# Designing a nanobody against a flavin reductase like domain protein

## Sequences and site

The target was a flavin reductase like domain-containing protein from Planctomycetota, possibly one domain of it: MFRRVRQGLFGRSCSVSDSDFQKSSSEVIGSILGRIPSGLFVITWQEQAVDKTMLTSWLMQAGFNPPSISIAVGDGRRFLSAVGSGNFRFVINVLSENQRSLLGKFGKPPARDDEPFSGLDIRRSPCGAGILRDSVGWMECRARPAFLPAATEQSNGDHAIVVADVLAAERSSEGTPIVHLRKSGLHY

The starting binder was a 121-residue nanobody (VHH): QVQLVESGGGLVQAGGSLRLSCAASGRLFSIIAMGWFRQAPGKEREFVAVVMVSDGVTDYAHSVKGRFTISRDNAKNTVYLQMNSLKPEDTAVYYCAVLQEDPHEGIEMYWGQGTQVTVSS

Co-folded model of the target and the binder:
Amino acid sequence: MFRRVRQGLFGRSCSVSDSDFQKSSSEVIGSILGRIPSGLFVITWQEQAVDKTMLTSWLMQAGFNPPSISIAVGDGRRFLSAVGSGNFRFVINVLSENQRSLLGKFGKPPARDDEPFSGLDIRRSPCGAGILRDSVGWMECRARPAFLPAATEQSNGDHAIVVADVLAAERSSEGTPIVHLRKSGLHY
Amino acid sequence: QVQLVESGGGLVQAGGSLRLSCAASGRLFSIIAMGWFRQAPGKEREFVAVVMVSDGVTDYAHSVKGRFTISRDNAKNTVYLQMNSLKPEDTAVYYCAVLQEDPHEGIEMYWGQGTQVTVSS
Repeated sequence: MFRRVRQGLFGRSCSVSDSDFQKSSSEVIGSILGRIPSGLFVITWQEQAVDKTMLTSWLMQAGFNPPSISIAVGDGRRFLSAVGSGNFRFVINVLSENQRSLLGKFGKPPARDDEPFSGLDIRRSPCGAGILRDSVGWMECRARPAFLPAATEQSNGDHAIVVADVLAAERSSEGTPIVHLRKSGLHY
Repeated sequence: QVQLVESGGGLVQAGGSLRLSCAASGRLFSIIAMGWFRQAPGKEREFVAVVMVSDGVTDYAHSVKGRFTISRDNAKNTVYLQMNSLKPEDTAVYYCAVLQEDPHEGIEMYWGQGTQVTVSS
């Protein structure tokens, strides 16, 4: 039975030690993480005039001044090597609900790595990166030079956080962005 | 650790029907979509159909609209492709795919080993 002190800064009657909590299983934790609403995005960039892409969801606004975004990126992804090269620019394509057919192409396509836009009509951003037609919009970004490597020290083992400034953008349509949520309730 | 097991492929005469099924198991977290792709000899793997898990919305490649129907059962981890009015041009290896958001790997597409569909004239 917990008793609470109702006065001031003294909370002596309600004390919870770390031993009173049992760690949740990874399945339980995963089930709530999956309920965080997110978009779906295709990041595009070039390496020596060769197009590269990455489908991602862990993207969020990071600030207003300058306008900025954050992206959580899995360790070992090619995108992180590109960020580490310095002065790196890329495009974020905000996928619309009308672009579900593209998810397989940009997930882990079995096609040759140097033809990610095969069969697509695309535009080019100022830095040369691919812009997907009919997306909600796109943003050209510059990764900040203070990005740390994907070493486990700063990420606790699996992801790095990339912050980037938005340098150019266009709203391409009034389409509704894809929102990723589970419809089957609280279970996998 | 995600396993996708397709079944239902085979040889069928033009105009016939087949139903493919795919069961997903293993480390499943936040499934975004389930779908079917196909690859004919000498061609790139192409999109066939997708169903979005959150709202049930489906979409199809133009070449199969009206003939193929994707569906997902109440168990949520099995997807089907009903293929009607089959044509020789539908001959391909058909791959089940699951797109999910994994807390460790990010957004990843997982593929089955494929099932052969052959449509004879």

Residues are numbered sequentially along each chain, not by an antibody scheme. The target site included a helical stretch from R100 to G107, strand residues such as L55 and T56, and loops carrying L40, R77, K108, P109 and H180 to Y188.

All structures and effects here come from computational prediction and may differ from real binding. The starting binder, which the model could not place confidently on the target, served as the current lead until displaced.

## Across the three CDRs

With L99K in place in CDR3, the binder was predicted to underperform the current lead. Trial 1 replaced a hydrophobic side chain with a charged one, but neither version had a reliable pose from which to read a cause.

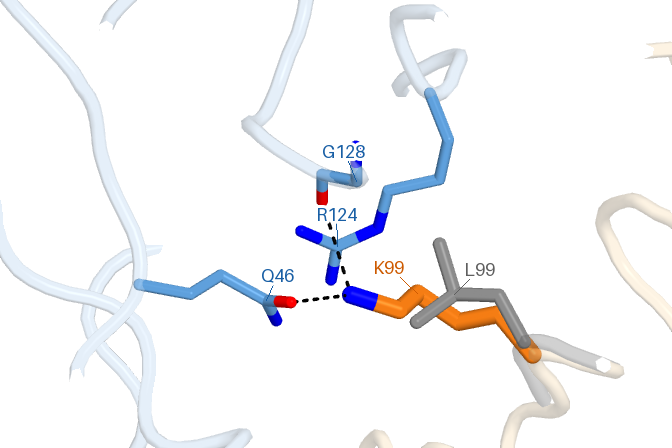
L99K with target Q46, R124 and G128, the old binder overlaid on the new pose; close-ups show old side chains in gray, new ones in orange and target residues in blue. Each close-up shows one of several predicted models, with close polar atoms joined by dashes; the text counts only contacts that most of the models share.

In trial 2, the CDR3 changes H104L and G106N were expected to hinder binding. Losing glycine can restrict a loop's shape, but the placement remained uncertain and neither change was tested alone.

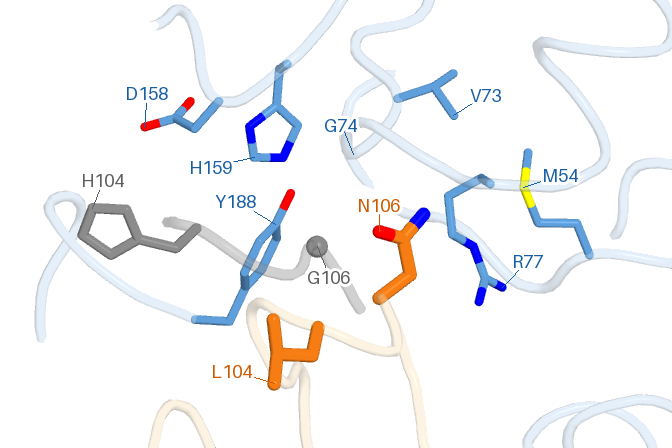
H104L and G106N with target residues including G74, R77 and H159.

Following F29R and S30Y in CDR1, the trial 3 binder was predicted to bind about as strongly as before. It had no dependable pose, and the pair was not kept.

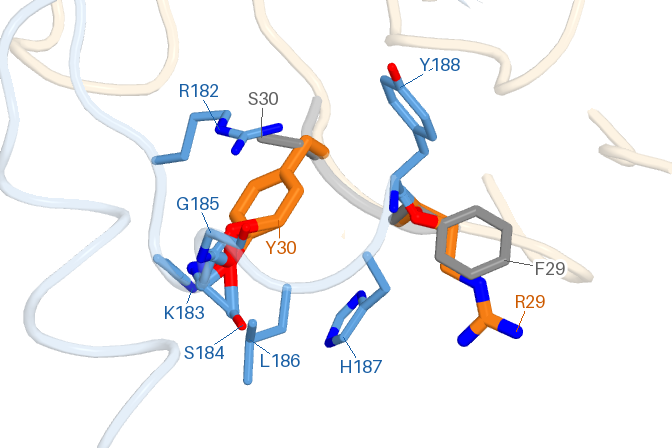
F29R and S30Y with target R182 to Y188, the old binder overlaid on the new pose.

The trial 4 mutant, with S54G in CDR2 and E101S in CDR3, was classed as lowering predicted affinity. Both side chains shrank and a negative charge was lost, but there were no trustworthy contacts to interpret.

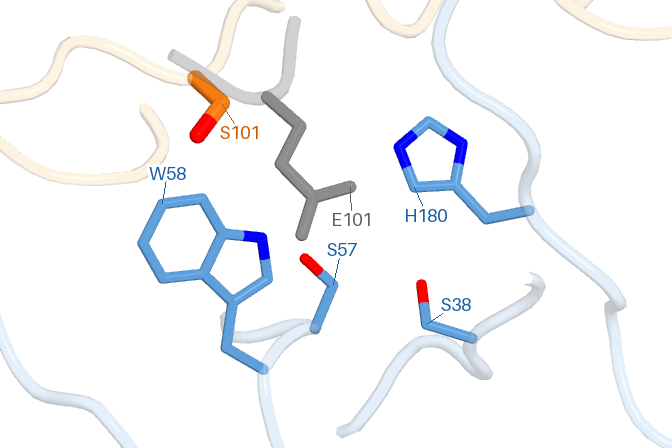
E101S with target S38, S57, W58 and H180.

The binder bearing I32K in CDR1, trial 5, was modelled as engaging the target less tightly than the current lead. Its position was also unresolved, so the cost of the added charge went unexplained.

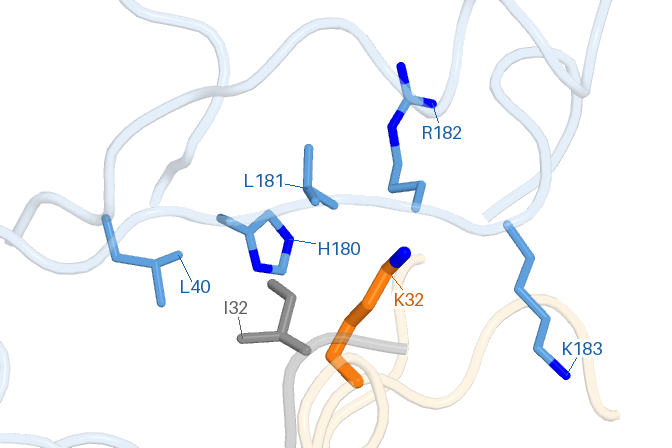
I32K with target L40 and H180 to K183.

With V57I in CDR2 and P103E in CDR3, the trial 6 binder was predicted to fall short of the current lead. Again no clear pose emerged, and the starting sequence stayed.

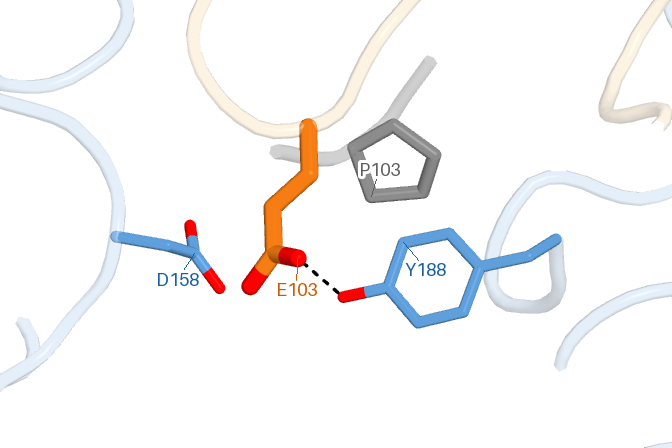
P103E with target D158 and Y188, the old binder overlaid on the new pose.

## The far end of CDR3, with CDR1

In trial 7, M109S in CDR3 was predicted to help binding greatly, and it became the current lead. The binder now had a confident pose. Its S109 hydrogen-bonded to the backbone of target G104 and K108, rested against target G104 and G107, and formed a backbone-to-backbone hydrogen bond with that G107. Glycines leave a helix's backbone exposed, so a small hydroxyl side chain could plausibly fit where methionine was too bulky.

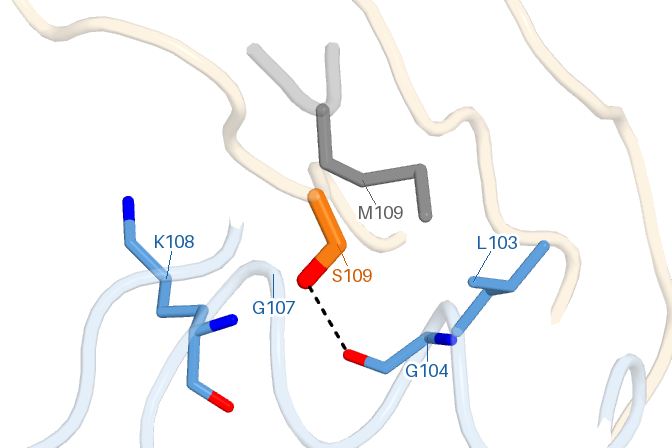
M109S with target L103, G104, G107 and K108.

Following S30N in CDR1 and I107P in CDR3, the trial 8 binder was expected to bind more strongly, and both were carried forward. Binder S30 had only grazed target R182, K183 and Y188, whereas N30 lay against R182 and hydrogen-bonded to the backbone of K183 and S184. Binder I107 had contacted target L55, T56 and S57, and P107 met L40, L55 and T56.

Elsewhere, binder E101 gained contact with target R182 and binder E105 formed a salt bridge with target R77, while binder V50 lost its packing against target R100. The amide's longer reach and proline's rigidity may both have helped, but their shares could not be separated.

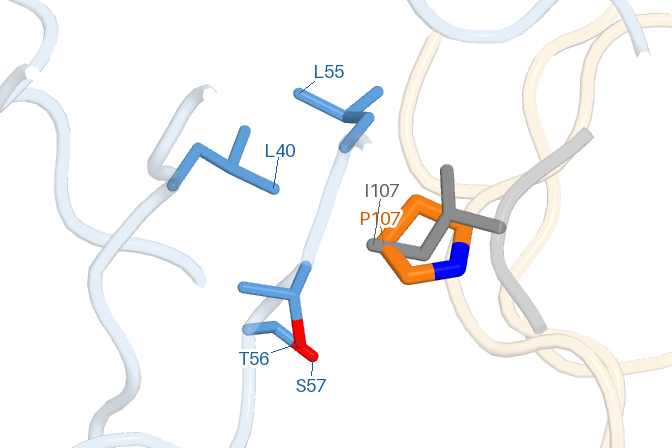
I107P with target L40, L55, T56 and S57.

The trial 9 mutant, with E105R and E108T in CDR3, was classed as raising predicted affinity and became the current lead. Binder R105 kept a backbone hydrogen bond to target R77 and gained packing against target P109, but traded the salt bridge with R77 for a close pairing of positive charges. Binder T108 touched target P109 as E108 had. Binder E101 exchanged a hydrogen bond to target W58 for one to H180, and binder R45 came near the like-charged target K108.

The new packing may have outweighed the unfavorable charges, though the contacts did not fully account for the gain. The salt bridge to target R77 appeared dispensable.

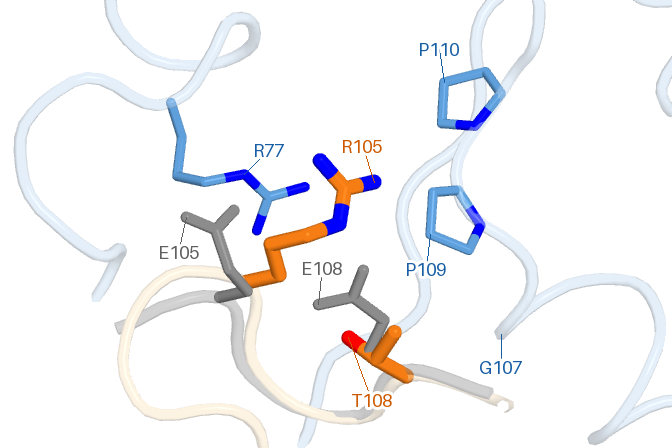
E105R and E108T with target R77, G107, P109 and P110.

The binder bearing S109G, trial 10, was predicted to engage the target far less tightly than the current lead. Binder G109 retained the backbone-to-backbone bond with target G107 but lost serine's other hydrogen bonds and its packing. Binder R105 and T108 also came away from target P109, although binder I32 gained contact with target L40. Smallness alone was apparently not enough, and the serine side chain probably anchored this stretch of CDR3.

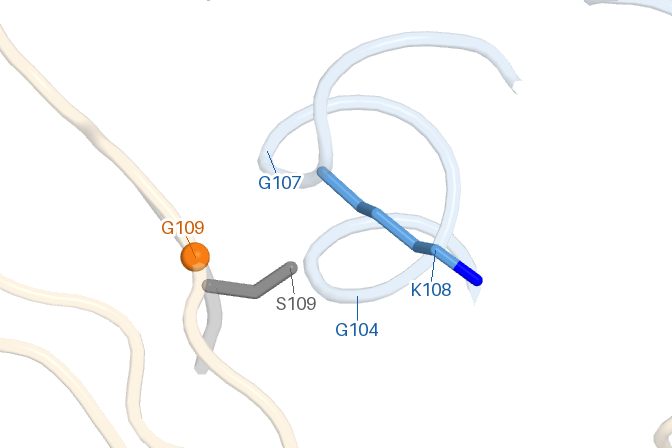
S109G with target G104, G107 and K108.

## CDR2 and neighboring CDR3

With V50E and S54I in place in CDR2, the trial 11 binder was predicted to underperform the current lead by a wide margin. Binder V50 had lightly touched target R100, and binder S54 had skimmed target H180 and L181. The mutant could not be placed confidently. An acid near arginine might look attractive, but a poorly accommodated charge or the bulkier isoleucine could have disrupted the fit.

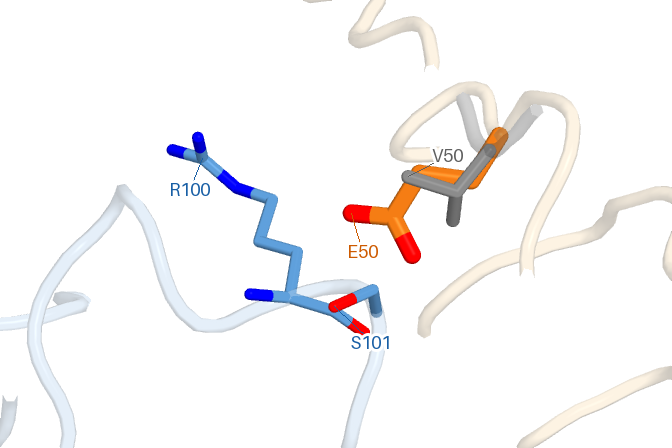
V50E with target R100 and S101.

In trial 12, S54L in CDR2 and L99F in CDR3 were expected to hinder binding severely. Binder L99 had made hydrophobic contact with target L55 and L103, and the mutant again lacked a reliable pose. Phenylalanine may have crowded those leucines. However, this trial and the previous one both put a large hydrophobic residue at binder position 54, which could also have been responsible.

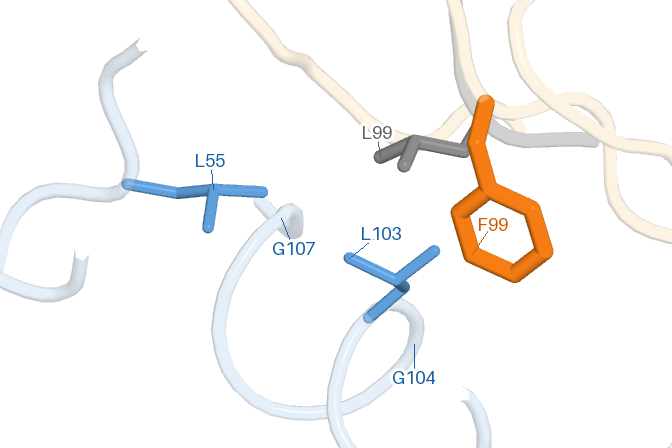
L99F with target L55, L103, G104 and G107.

Following S54D alone, the trial 13 binder was predicted to bind about as strongly as before, and the change was not adopted. Binder D54 packed against target L181, where serine had only brushed H180 and L181. The position seemed to tolerate a short polar side chain without rewarding the extra contact.

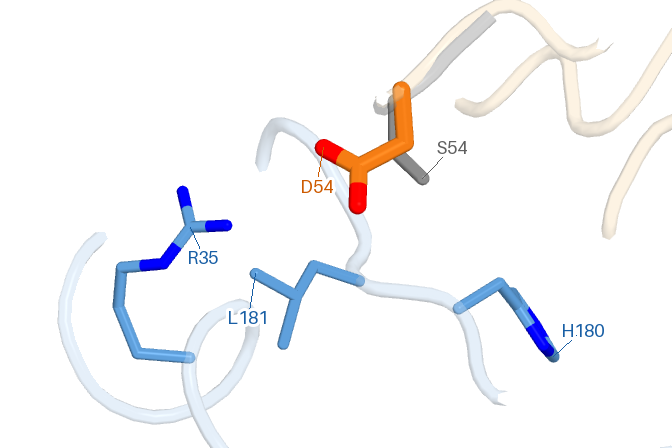
S54D with target R35, H180 and L181.

## CDR3 and its flanking loops

The trial 14 mutant, H104K in CDR3, was classed as neutral for predicted affinity, and the current lead stayed. Histidine and lysine both made only glancing contact with target G74 and R77, which suggested a peripheral position. Binder I32 picked up contact with target L40, to no evident benefit.

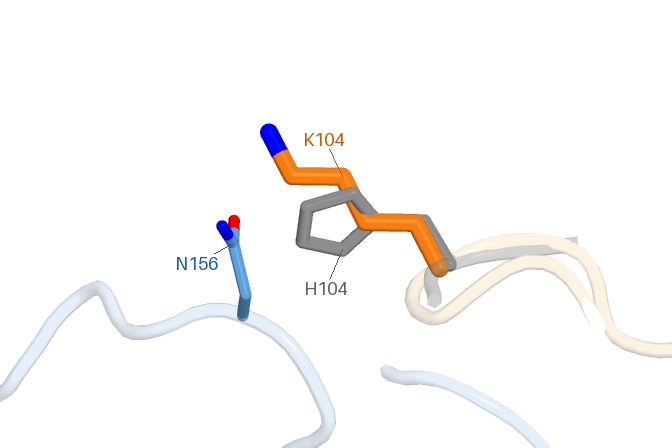
H104K with target N156.

The binder bearing F29K in CDR1 and P107A in CDR3, trial 15, was modelled as engaging the target much less tightly than the current lead. Binder K29 kept phenylalanine's contact with target H187 and added Y188. In the current lead, binder P107 lay against target L40, L55, T56 and S57, but A107 reached only L55. Binder R105 also moved away from target P109 and the charge of R77. The emptier fit at binder position 107 was a plausible cause, although F29K could not be excluded.

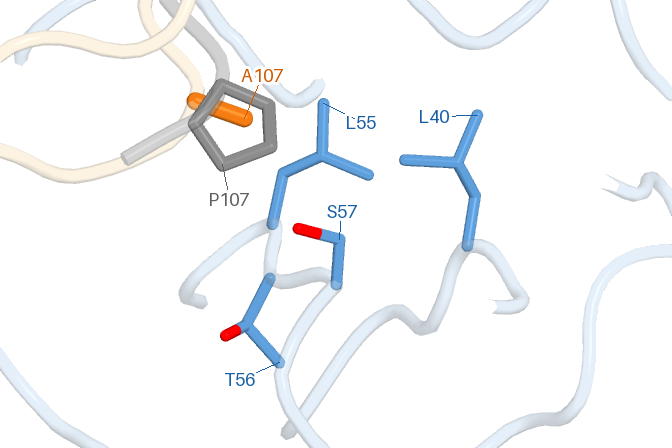
P107A with target L40, L55, T56 and S57.

With D59H in CDR2 and S109N in CDR3, the trial 16 binder was predicted to fall far behind the current lead. No dependable pose remained. The changes removed both the acid that formed a salt bridge with target R100 and the serine that bonded to the target's backbone. Asparagine may have been too large for that spot, but either loss could have mattered.

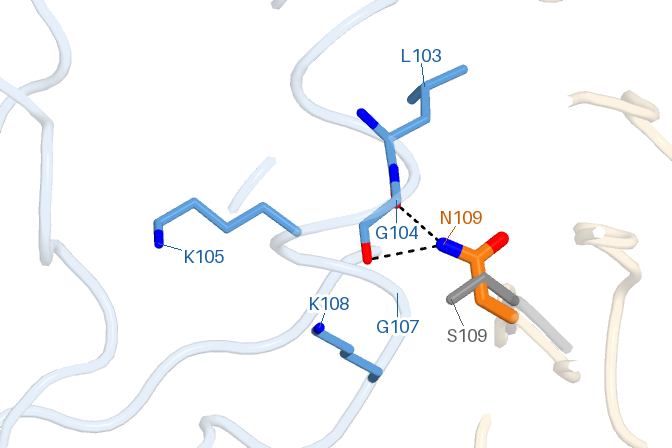
S109N with target L103, G104, K105, G107 and K108.

## The whole complex

The best design was that of trial 9, carrying S30N, E105R, I107P, E108T and M109S. It had a confidently modelled interface and was predicted to bind far better than the start.

Its sequence was: QVQLVESGGGLVQAGGSLRLSCAASGRLFNIIAMGWFRQAPGKEREFVAVVMVSDGVTDYAHSVKGRFTISRDNAKNTVYLQMNSLKPEDTAVYYCAVLQEDPHRGPTSYWGQGTQVTVSS

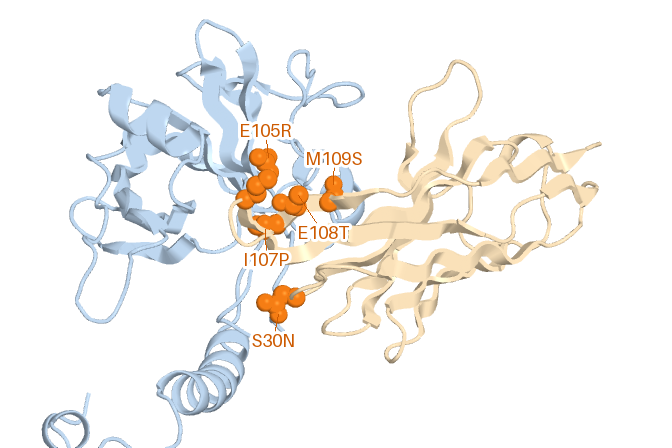
The final complex, with the target in pale blue, the binder in pale orange and side chains that differ from the start as orange spheres.

## What the target wants

The predictions most clearly favored serine at binder position 109, small enough to sit against target G104 and G107 while hydrogen-bonding to the nearby backbone. Methionine and glycine both fared far worse there.

Evidence from paired changes favored proline at binder position 107 against the target L40 and L55 patch, asparagine at 30 for the backbone of target K183 and S184, and arginine at 105 with threonine at 108 beside target P109.

The modelled interface also used binder L99 against target L55 and L103, binder D59 paired with target R100, and binder E101 bonded to target S57 and H180. Binder M52 and V57 covered target R100, while framework F37, F47 and W111 lined the same helix. These contacts argued for retaining their chemistry, though none was individually shown to be essential.

Binder positions 54 and 104 accepted aspartate and lysine, respectively, without gain. The predictions favored avoiding combinations that put hydrophobic bulk at binder position 54, buried-looking charge at 50, a larger residue at 99 or a smaller one at 107, or that removed the acid at 59. Above all, they favored keeping binder S109.